Side-chain requirements of a minibinder against a DtxR-family repressor

The surface covered by the binder on its target, an iron (metal) dependent repressor of the DtxR family from Archaeoglobales, had two adjoining parts. One was a helical face rich in phenylalanine, leucine and isoleucine. The other comprised strands and loops with exposed backbone groups, bordered by lysines and arginines. The binder, a 63-residue protein of three helices, laid its second helix across both.

Target sequence: MERVEEYLEAILDIQEKEKRVVRTSDIAKRLNVKPSSVTEMFIKLKDMGYVDYVPYRGVVLTEDGRRIAEKIKRYYKIFEKFFKFLGVDEEKAKELSCELEHHADEKVVERICTIISSVCDICDECKFEELPLSEAGKGKYVVLIAPKSAKDLIKVGDRIEVIENNDTIKIKVGEEIFELSKDFGKKIIVRKA

Starting binder sequence: SEELKKELIEIIRNQELDEDEKDIALNALSQILYVLAGGSPDIEEEPEEFNEELDRIREEFDQ

A model of the two together, with the target as the first chain:
Amino acid sequence: MERVEEYLEAILDIQEKEKRVVRTSDIAKRLNVKPSSVTEMFIKLKDMGYVDYVPYRGVVLTEDGRRIAEKIKRYYKIFEKFFKFLGVDEEKAKELSCELEHHADEKVVERICTIISSVCDICDECKFEELPLSEAGKGKYVVLIAPKSAKDLIKVGDRIEVIENNDTIKIKVGEEIFELSKDFGKKIIVRKA
Amino acid sequence: SEELKKELIEIIRNQELDEDEKDIALNALSQILYVLAGGSPDIEEEPEEFNEELDRIREEFDQ
């Protein structure tokens, strides 16, 4: 599946850049593989419903093929931003993002995007029902991310209730009530329960 | 893999971030690794196994 996704991503990039049918030679050059390998993969991608294969001309993505390629490209971009936020140099960030994009799950990627948004405000592509506790209105929530400093208070999976959220955040965890600073609440990611 | 985990832990350790920011990154890393190893992405539904793995990663980070 990783090989298939690698090809679909390459096809999307060339198709969008060149605005034409993607040729065997385009992909062979891009991926540094034999033209015969590309031809075999194009047939496989057609059989899977991800490309329309035009003999002697090349391929174009189907709607399904485009959806997969765009998803993988979005995962790459979010991982790249995450590693850059962590201070990883550009070359290493690209390497790690390429490795992870094929193995990621949408929920994990959305969670990373939420973390990036809460700390650095640079990801405008993410719309989630997950949010920092500092922005949570009154209601019931499940904890998705909590720092080690909150370990004795809350853990991933805990169900909590926000009682008040104004200058401080007042929460109920089981039978106990705690009051948290806004700054601390920025470090906790929740989802409405 | 174990090699990827150790590399990512070292990367986080070497950043100019406060301790809570590093730990948030470790949590995110732990979720990525958990799913890569075949764990459920719905970690909040069965959190005990994930929390045990997170604790192990936090201990490795502190070494």
């Amino acid at each position: 599946m990783e090989r298939v996704e690698e090809y679909l991503e390459a096809i999307l990039d060339i198709q969008e850049k060149e605005k034409r049918v993607v040729r065997t030679s385009d992909i062979a050059k891009r991926l540094n593989v034999k033209p015969s390998s590309v031809t075999e993969m194009f047939i496989k991608l057609k059989d899977m419903g991800y490309v329309d294969y035009v003999p002697y001309r090349g391929v174009v993505l189907t709607e399904d093929g485009r959806r997969i390629a765009e998803k993988i490209k979005r995962y790459y971009k979010i991982f790249e931003k995450f590693f850059k936020f962590l201070g990883v140099d550009e070359e290493k960030a690209k390497e790690l993002s390429c490795e992870l994009e094929h193995h990621a799950d949408e929920k994990v990627v959305e969670r990373i995007c939420t973390i990036i948004s809460s700390v650095c405000d640079i990801c405008d592509e993410c719309k989630f029902e997950e949010l920092p506790l500092s922005e949570a209105g009154k209601g019931k929530y499940v904890v998705l991310i909590a720092p080690k400093s909150a370990k004795d208070l809350i853990k991933v999976g805990d169900r909590i209730e926000v009682i008040e959220n104004n200058d401080t955040i007042k929460i109920k965890v089981g039978e106990e009530i705690f009051e948290l600073s806004k700054d601390f609440g920025k470090k906790i990611i929740v989802r409405k329960a | 893999s174990e090699e990827l985990k150790k590399e990512l832990i070292e990367i986080i350790r070497n950043q100019e971030l406060d301790e809570d920011e590093k730990d948030i990154a470790l949590n995110a890393l732990s979720q990525i690794l958990y799913v890569l190893a075949g764990g459920s992405p719905d970690i909040e539904e069965e959190p005990e196994e994930f929390n045990e793995e997170l604790d192990r990663i936090r201990e490795e980070f502190d070494q």

All structures and outcomes described here were predicted by a model, and none came from experiment. Each design was made from, and compared with, the best one up to that point, termed the baseline.

(1) The mutation D23K replaced Asp23 in binder helix 2, which lay against target Pro147 and Lys148 and hydrogen-bonded to the Lys148 backbone. Computed binding went down sharply, and the starting design remained the baseline. The variant could not be placed reliably on the target. Lysine probably forfeited the hydrogen bond while bringing a positive charge up to that of Lys148.

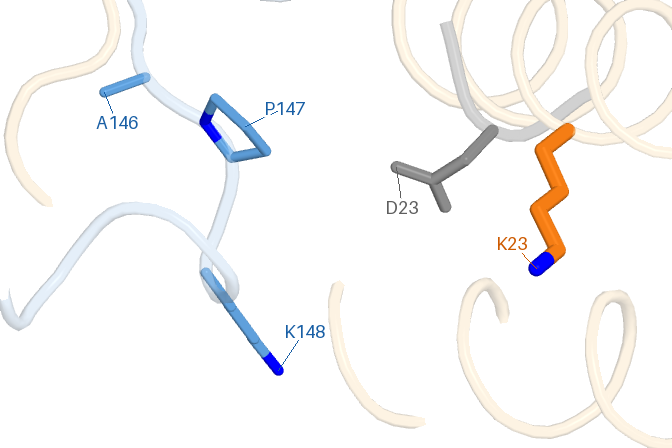
D23K beside target Ala146, Pro147 and Lys148, with the old side chain gray, the new one orange and target residues blue, as in all close-ups. In every panel, a dashed line is a polar contact in that particular model; the text follows the consensus of the predictions, so the two can differ.

(2) In binder helix 1, Glu7 formed a salt bridge with target Lys92, and E7Y exchanged it for an uncharged aromatic residue. The mutation was predicted to be neutral and was not kept. Tyr7 rested on target Val88, binder Leu4 reached target Leu96, and binder Ile11 met target Leu86 and Gly87, while binder Gln15 left Gly87. The new packing may have offset the salt bridge, or the bridge may have been worth little.

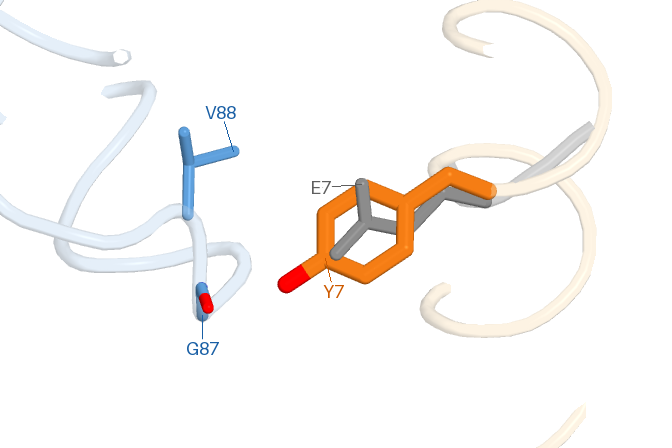
E7Y near target Gly87 and Val88, with the old binder superimposed on the new pose.

(3) N27L removed the amide of Asn27 in binder helix 2, which touched target Ile145 and hydrogen-bonded to the backbone of Ala146. Predicted binding was essentially unchanged, so the baseline stood. Leu27 contacted target Ile145, Ala146 and Val156, apparently trading a polar interaction for nonpolar packing of similar value.

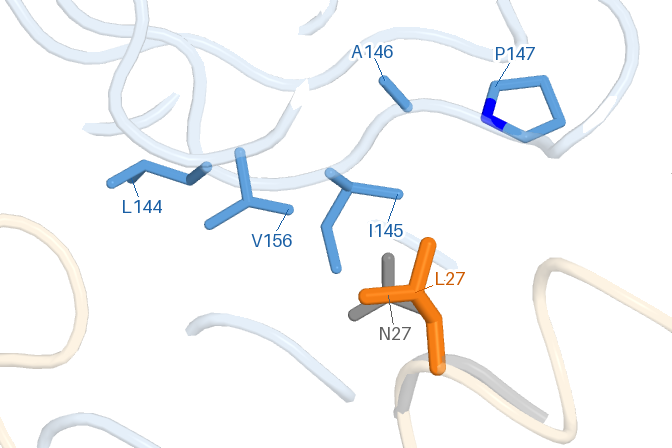
N27L among target Leu144, Ile145, Ala146, Pro147 and Val156.

(4) The next binder residue, Ala28, sat against target Phe82, and A28E gave it a longer, acidic side chain. This was predicted to be deleterious, and alanine was retained. No dependable model of the complex emerged. A likely cause was that the hydrophobic surroundings offered little room for glutamate and poor compensation for stripping water from its charge.

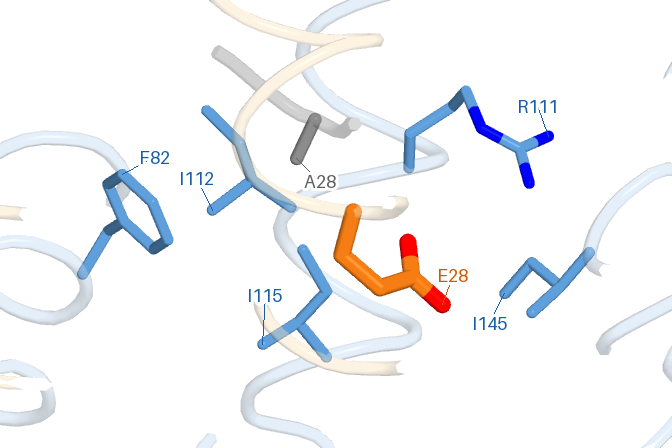
A28E with target Phe82, Arg111, Ile112, Ile115 and Ile145.

(5) Ile32, a turn further along binder helix 2, contacted target Phe79 and Ile112 before the mutation I32F. Predicted binding was stronger, and this design became the baseline. Phe32 kept both partners and added target Phe82, Phe83 and Val108, although binder Ala28 lost touch with Phe82. The ring presumably filled this aromatic-lined hollow more completely than isoleucine had.

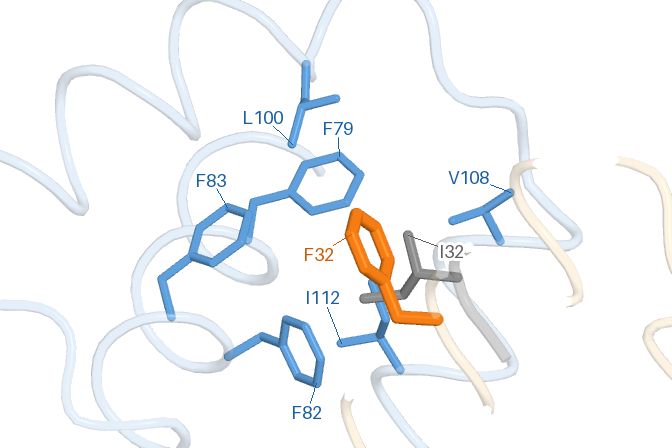
I32F among target Phe79, Phe82, Phe83, Leu100, Val108 and Ile112.

(6) F50V shortened Phe50 of binder helix 3, which leaned on Val156 in a target loop. The change was predicted to be tolerated but brought no gain and was not adopted. Val50 only grazed Val156, suggesting that in this particular baseline the remaining interface could make up for the reduced contact.

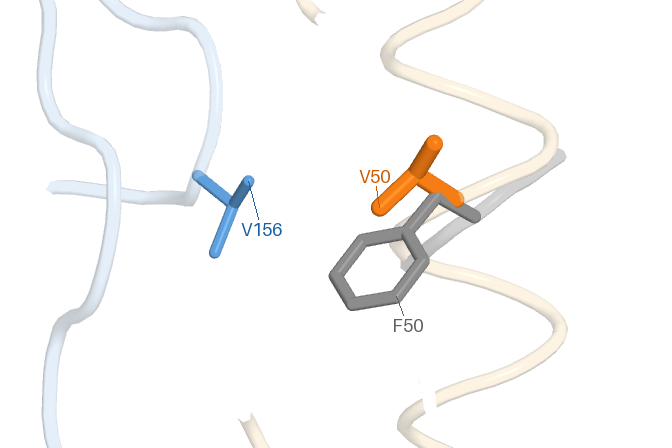
F50V opposite target Val156.

(7) Ala25 in binder helix 2 scarcely reached target Leu86, and A25K put a long, basic side chain in its place. Computed binding went up substantially, and the mutation joined I32F in the baseline. Lys25 lay along target Phe85 and Leu86 and hydrogen-bonded to the Phe85 backbone. Lysine seemed suited to the end of this target helix, where its methylene groups could cover nonpolar side chains and its amino group could reach an exposed carbonyl.

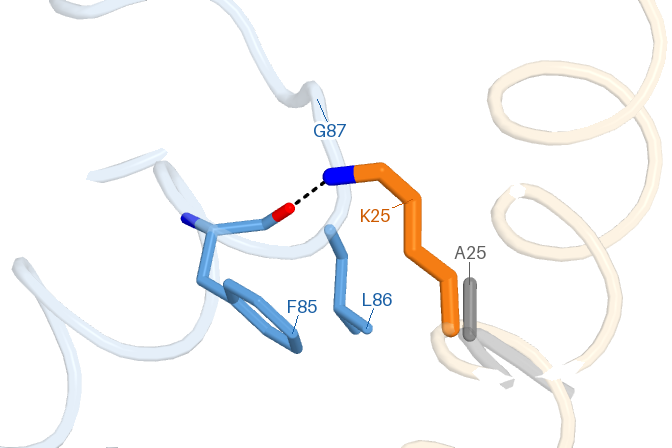
A25K beside target Phe85, Leu86 and Gly87.

(8) In binder helix 3, Asn51 hydrogen-bonded to the backbone of target Val156, and N51Q lengthened it by a methylene group. Computed binding stayed about level, leaving the baseline as it was. Gln51 lacked the bond and merely brushed target Lys155, which implied that the bond contributed little.

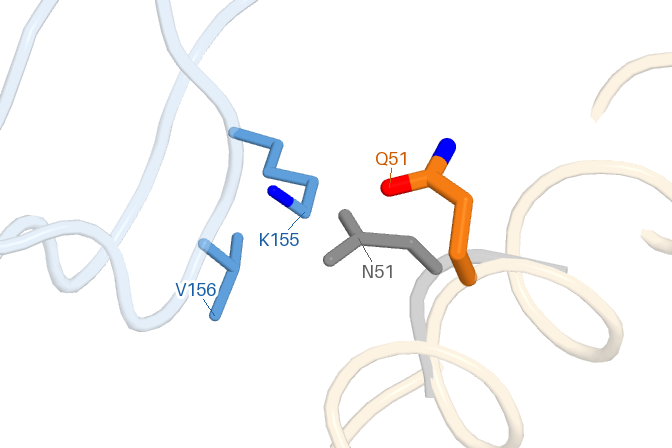
N51Q near target Lys155 and Val156.

(9) F50V was next applied to the baseline containing Lys25, in which binder Phe50 still rested on target Val156. Predicted binding was much weaker, and phenylalanine stayed. The position of the variant on the target was uncertain, so contacts could not explain the contrast with design 6. The cost of losing the ring may have depended on the rest of the sequence.

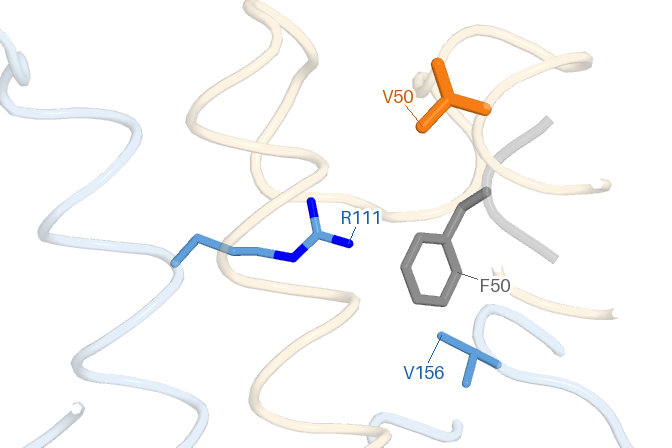
F50V with target Arg111 and Val156, the variant superimposed on the pose of the earlier design.

(10) L29A trimmed Leu29 of binder helix 2, a packing partner of target Leu86. The mutation was predicted to be beneficial and was carried forward with I32F and A25K. Ala29 still touched Leu86, binder Ala28 now met target Ile115, and binder Asn27 recovered the hydrogen bond to target Ala146 seen in the starting design. The smaller side chain may have let the helix settle better against the target.

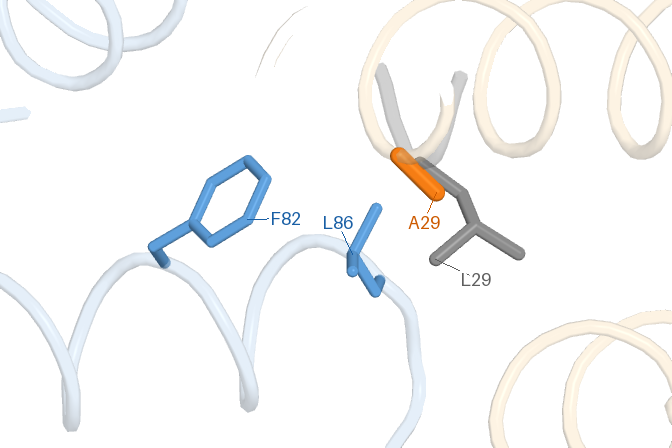
L29A beside target Phe82 and Leu86.

(11) Early in binder helix 2, Asp20 touched target Pro147, hydrogen-bonded to Ser149 and formed a salt bridge with Lys187. D20N, which removed its charge, was predicted to be neutral and was set aside. Asn20 preserved the packing and the hydrogen bond without the salt bridge, so the charge appeared dispensable.

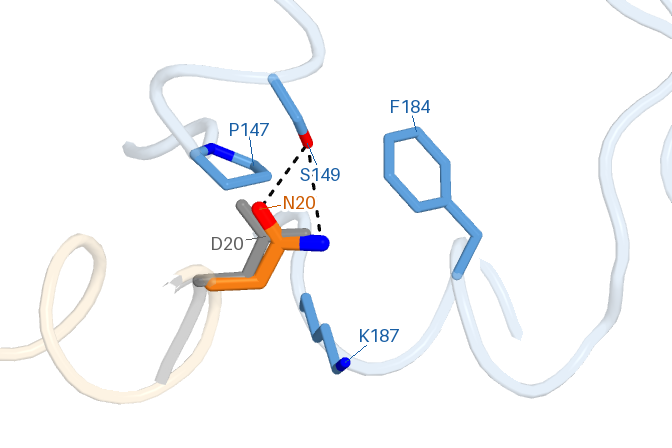
D20N among target Pro147, Ser149, Phe184 and Lys187.

(12) E7D shortened binder Glu7, the salt-bridge partner of target Lys92, while keeping it acidic. Computed binding hardly moved, and the baseline was unaltered. Asp7 made only marginal contact with Lys92. Together with E7Y, this suggested that the ion pair mattered little.

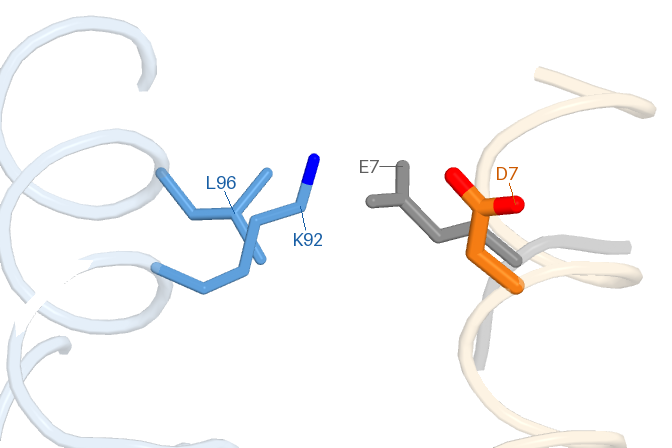
E7D near target Lys92 and Leu96.

(13) F50D substituted a small acidic residue for the binder ring that covered target Val156. It was predicted to be highly damaging and was discarded. Asp50 had no persistent target contact, binder Asn27 lost its bond to target Ala146, and binder Ala28 parted from target Ile115, although binder Asp18 gained a salt bridge with target Lys187. A carboxylate was probably a poor match for valine, and removing the ring may also have disturbed the seating of helix 2.

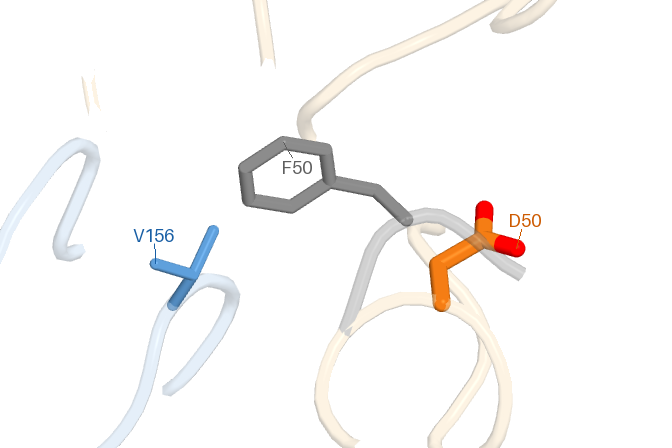
F50D opposite target Val156.

(14) Binder Lys25, which hydrogen-bonded to the backbone of target Phe85 and lay against Leu86, became a branched hydrophobic residue in K25I. Computed binding went down steeply, so the baseline kept lysine. Ile25 contacted target Phe82, Phe85 and Leu86 but could not form the hydrogen bond. Target Leu86 exchanged binder Leu8 and Ala29 for Ile11 and Gln15 as packing partners, binder Ala28 left target Ile115, and binder Asp18 paired with target Lys187. Nonpolar contact apparently could not replace the bond to the backbone.

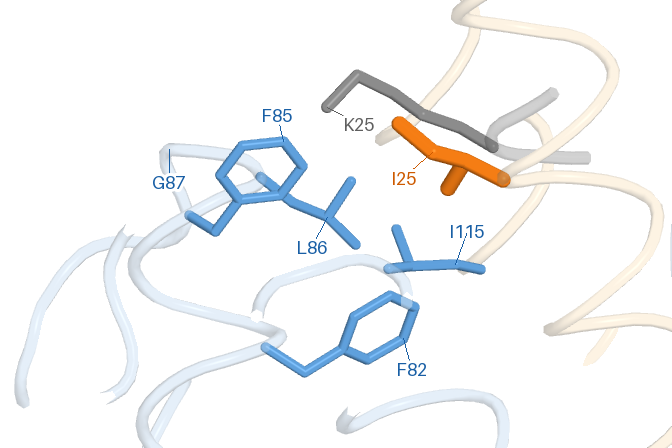
K25I with target Phe82, Phe85, Leu86, Gly87 and Ile115.

(15) N51T placed threonine where binder Asn51 had bonded to the backbone of target Val156. Predicted binding was neither clearly stronger nor weaker, and asparagine remained. Thr51 had no consistent partner on the target, which supported the inference from N51Q that this hydrogen bond was expendable.

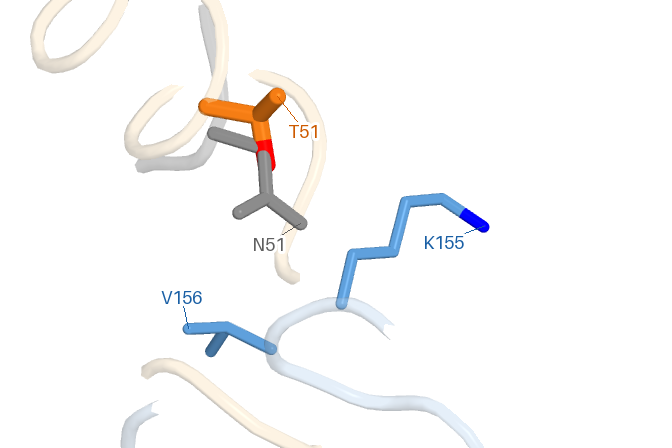
N51T near target Lys155 and Val156.

(16) K25A restored the starting alanine in place of binder Lys25, which engaged target Phe85 and Leu86. The reversion was predicted to be strongly deleterious and was not kept. Ala25 hardly reached Leu86 and binder Leu8 lost contact with it, while binder Gln15 gained a hydrogen bond to the backbone of target Gly87. As in designs 7 and 14, the position seemed to need both reach and a hydrogen-bond donor.

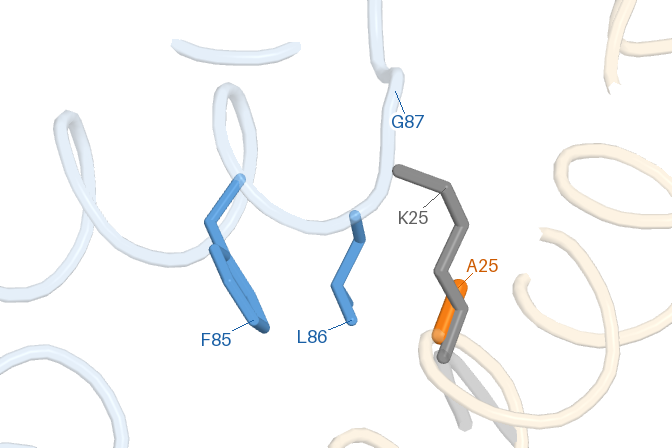
K25A beside target Phe85, Leu86 and Gly87.

Design 10, combining I32F, A25K and L29A, was the best overall. Its predicted binding was much stronger than that of the starting design, and its interface was modelled with confidence.

Final binder sequence: SEELKKELIEIIRNQELDEDEKDIKLNAASQFLYVLAGGSPDIEEEPEEFNEELDRIREEFDQ

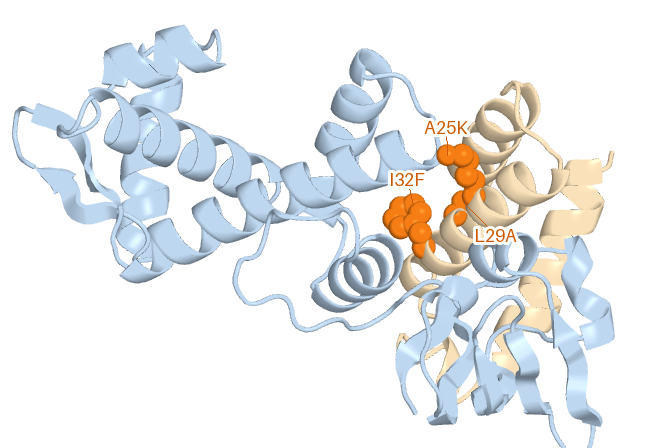
The final complex, with the target pale blue, the binder pale orange and the side chains that differ from the start as orange spheres.

Taken together, the predictions favored an interface carried mainly by binder helix 2. They preferred phenylalanine at position 32, among target Phe79, Phe82 and Phe83, and lysine at 25, reaching the backbone of target Phe85. Alanine was preferred at 28 and 29, and aspartate at 23, beside target Lys148. In helix 3, phenylalanine at 50 was the safest partner for target Val156. Binder positions 7, 20, 27 and 51 accepted the substitutions tried, even at the expense of a salt bridge or hydrogen bond. The predictions argued against a positive charge at 23, acidic residues facing hydrophobic surface at 28 or 50, a short or purely nonpolar residue at 25, and assuming that a mutation tolerated in one baseline would be tolerated in another.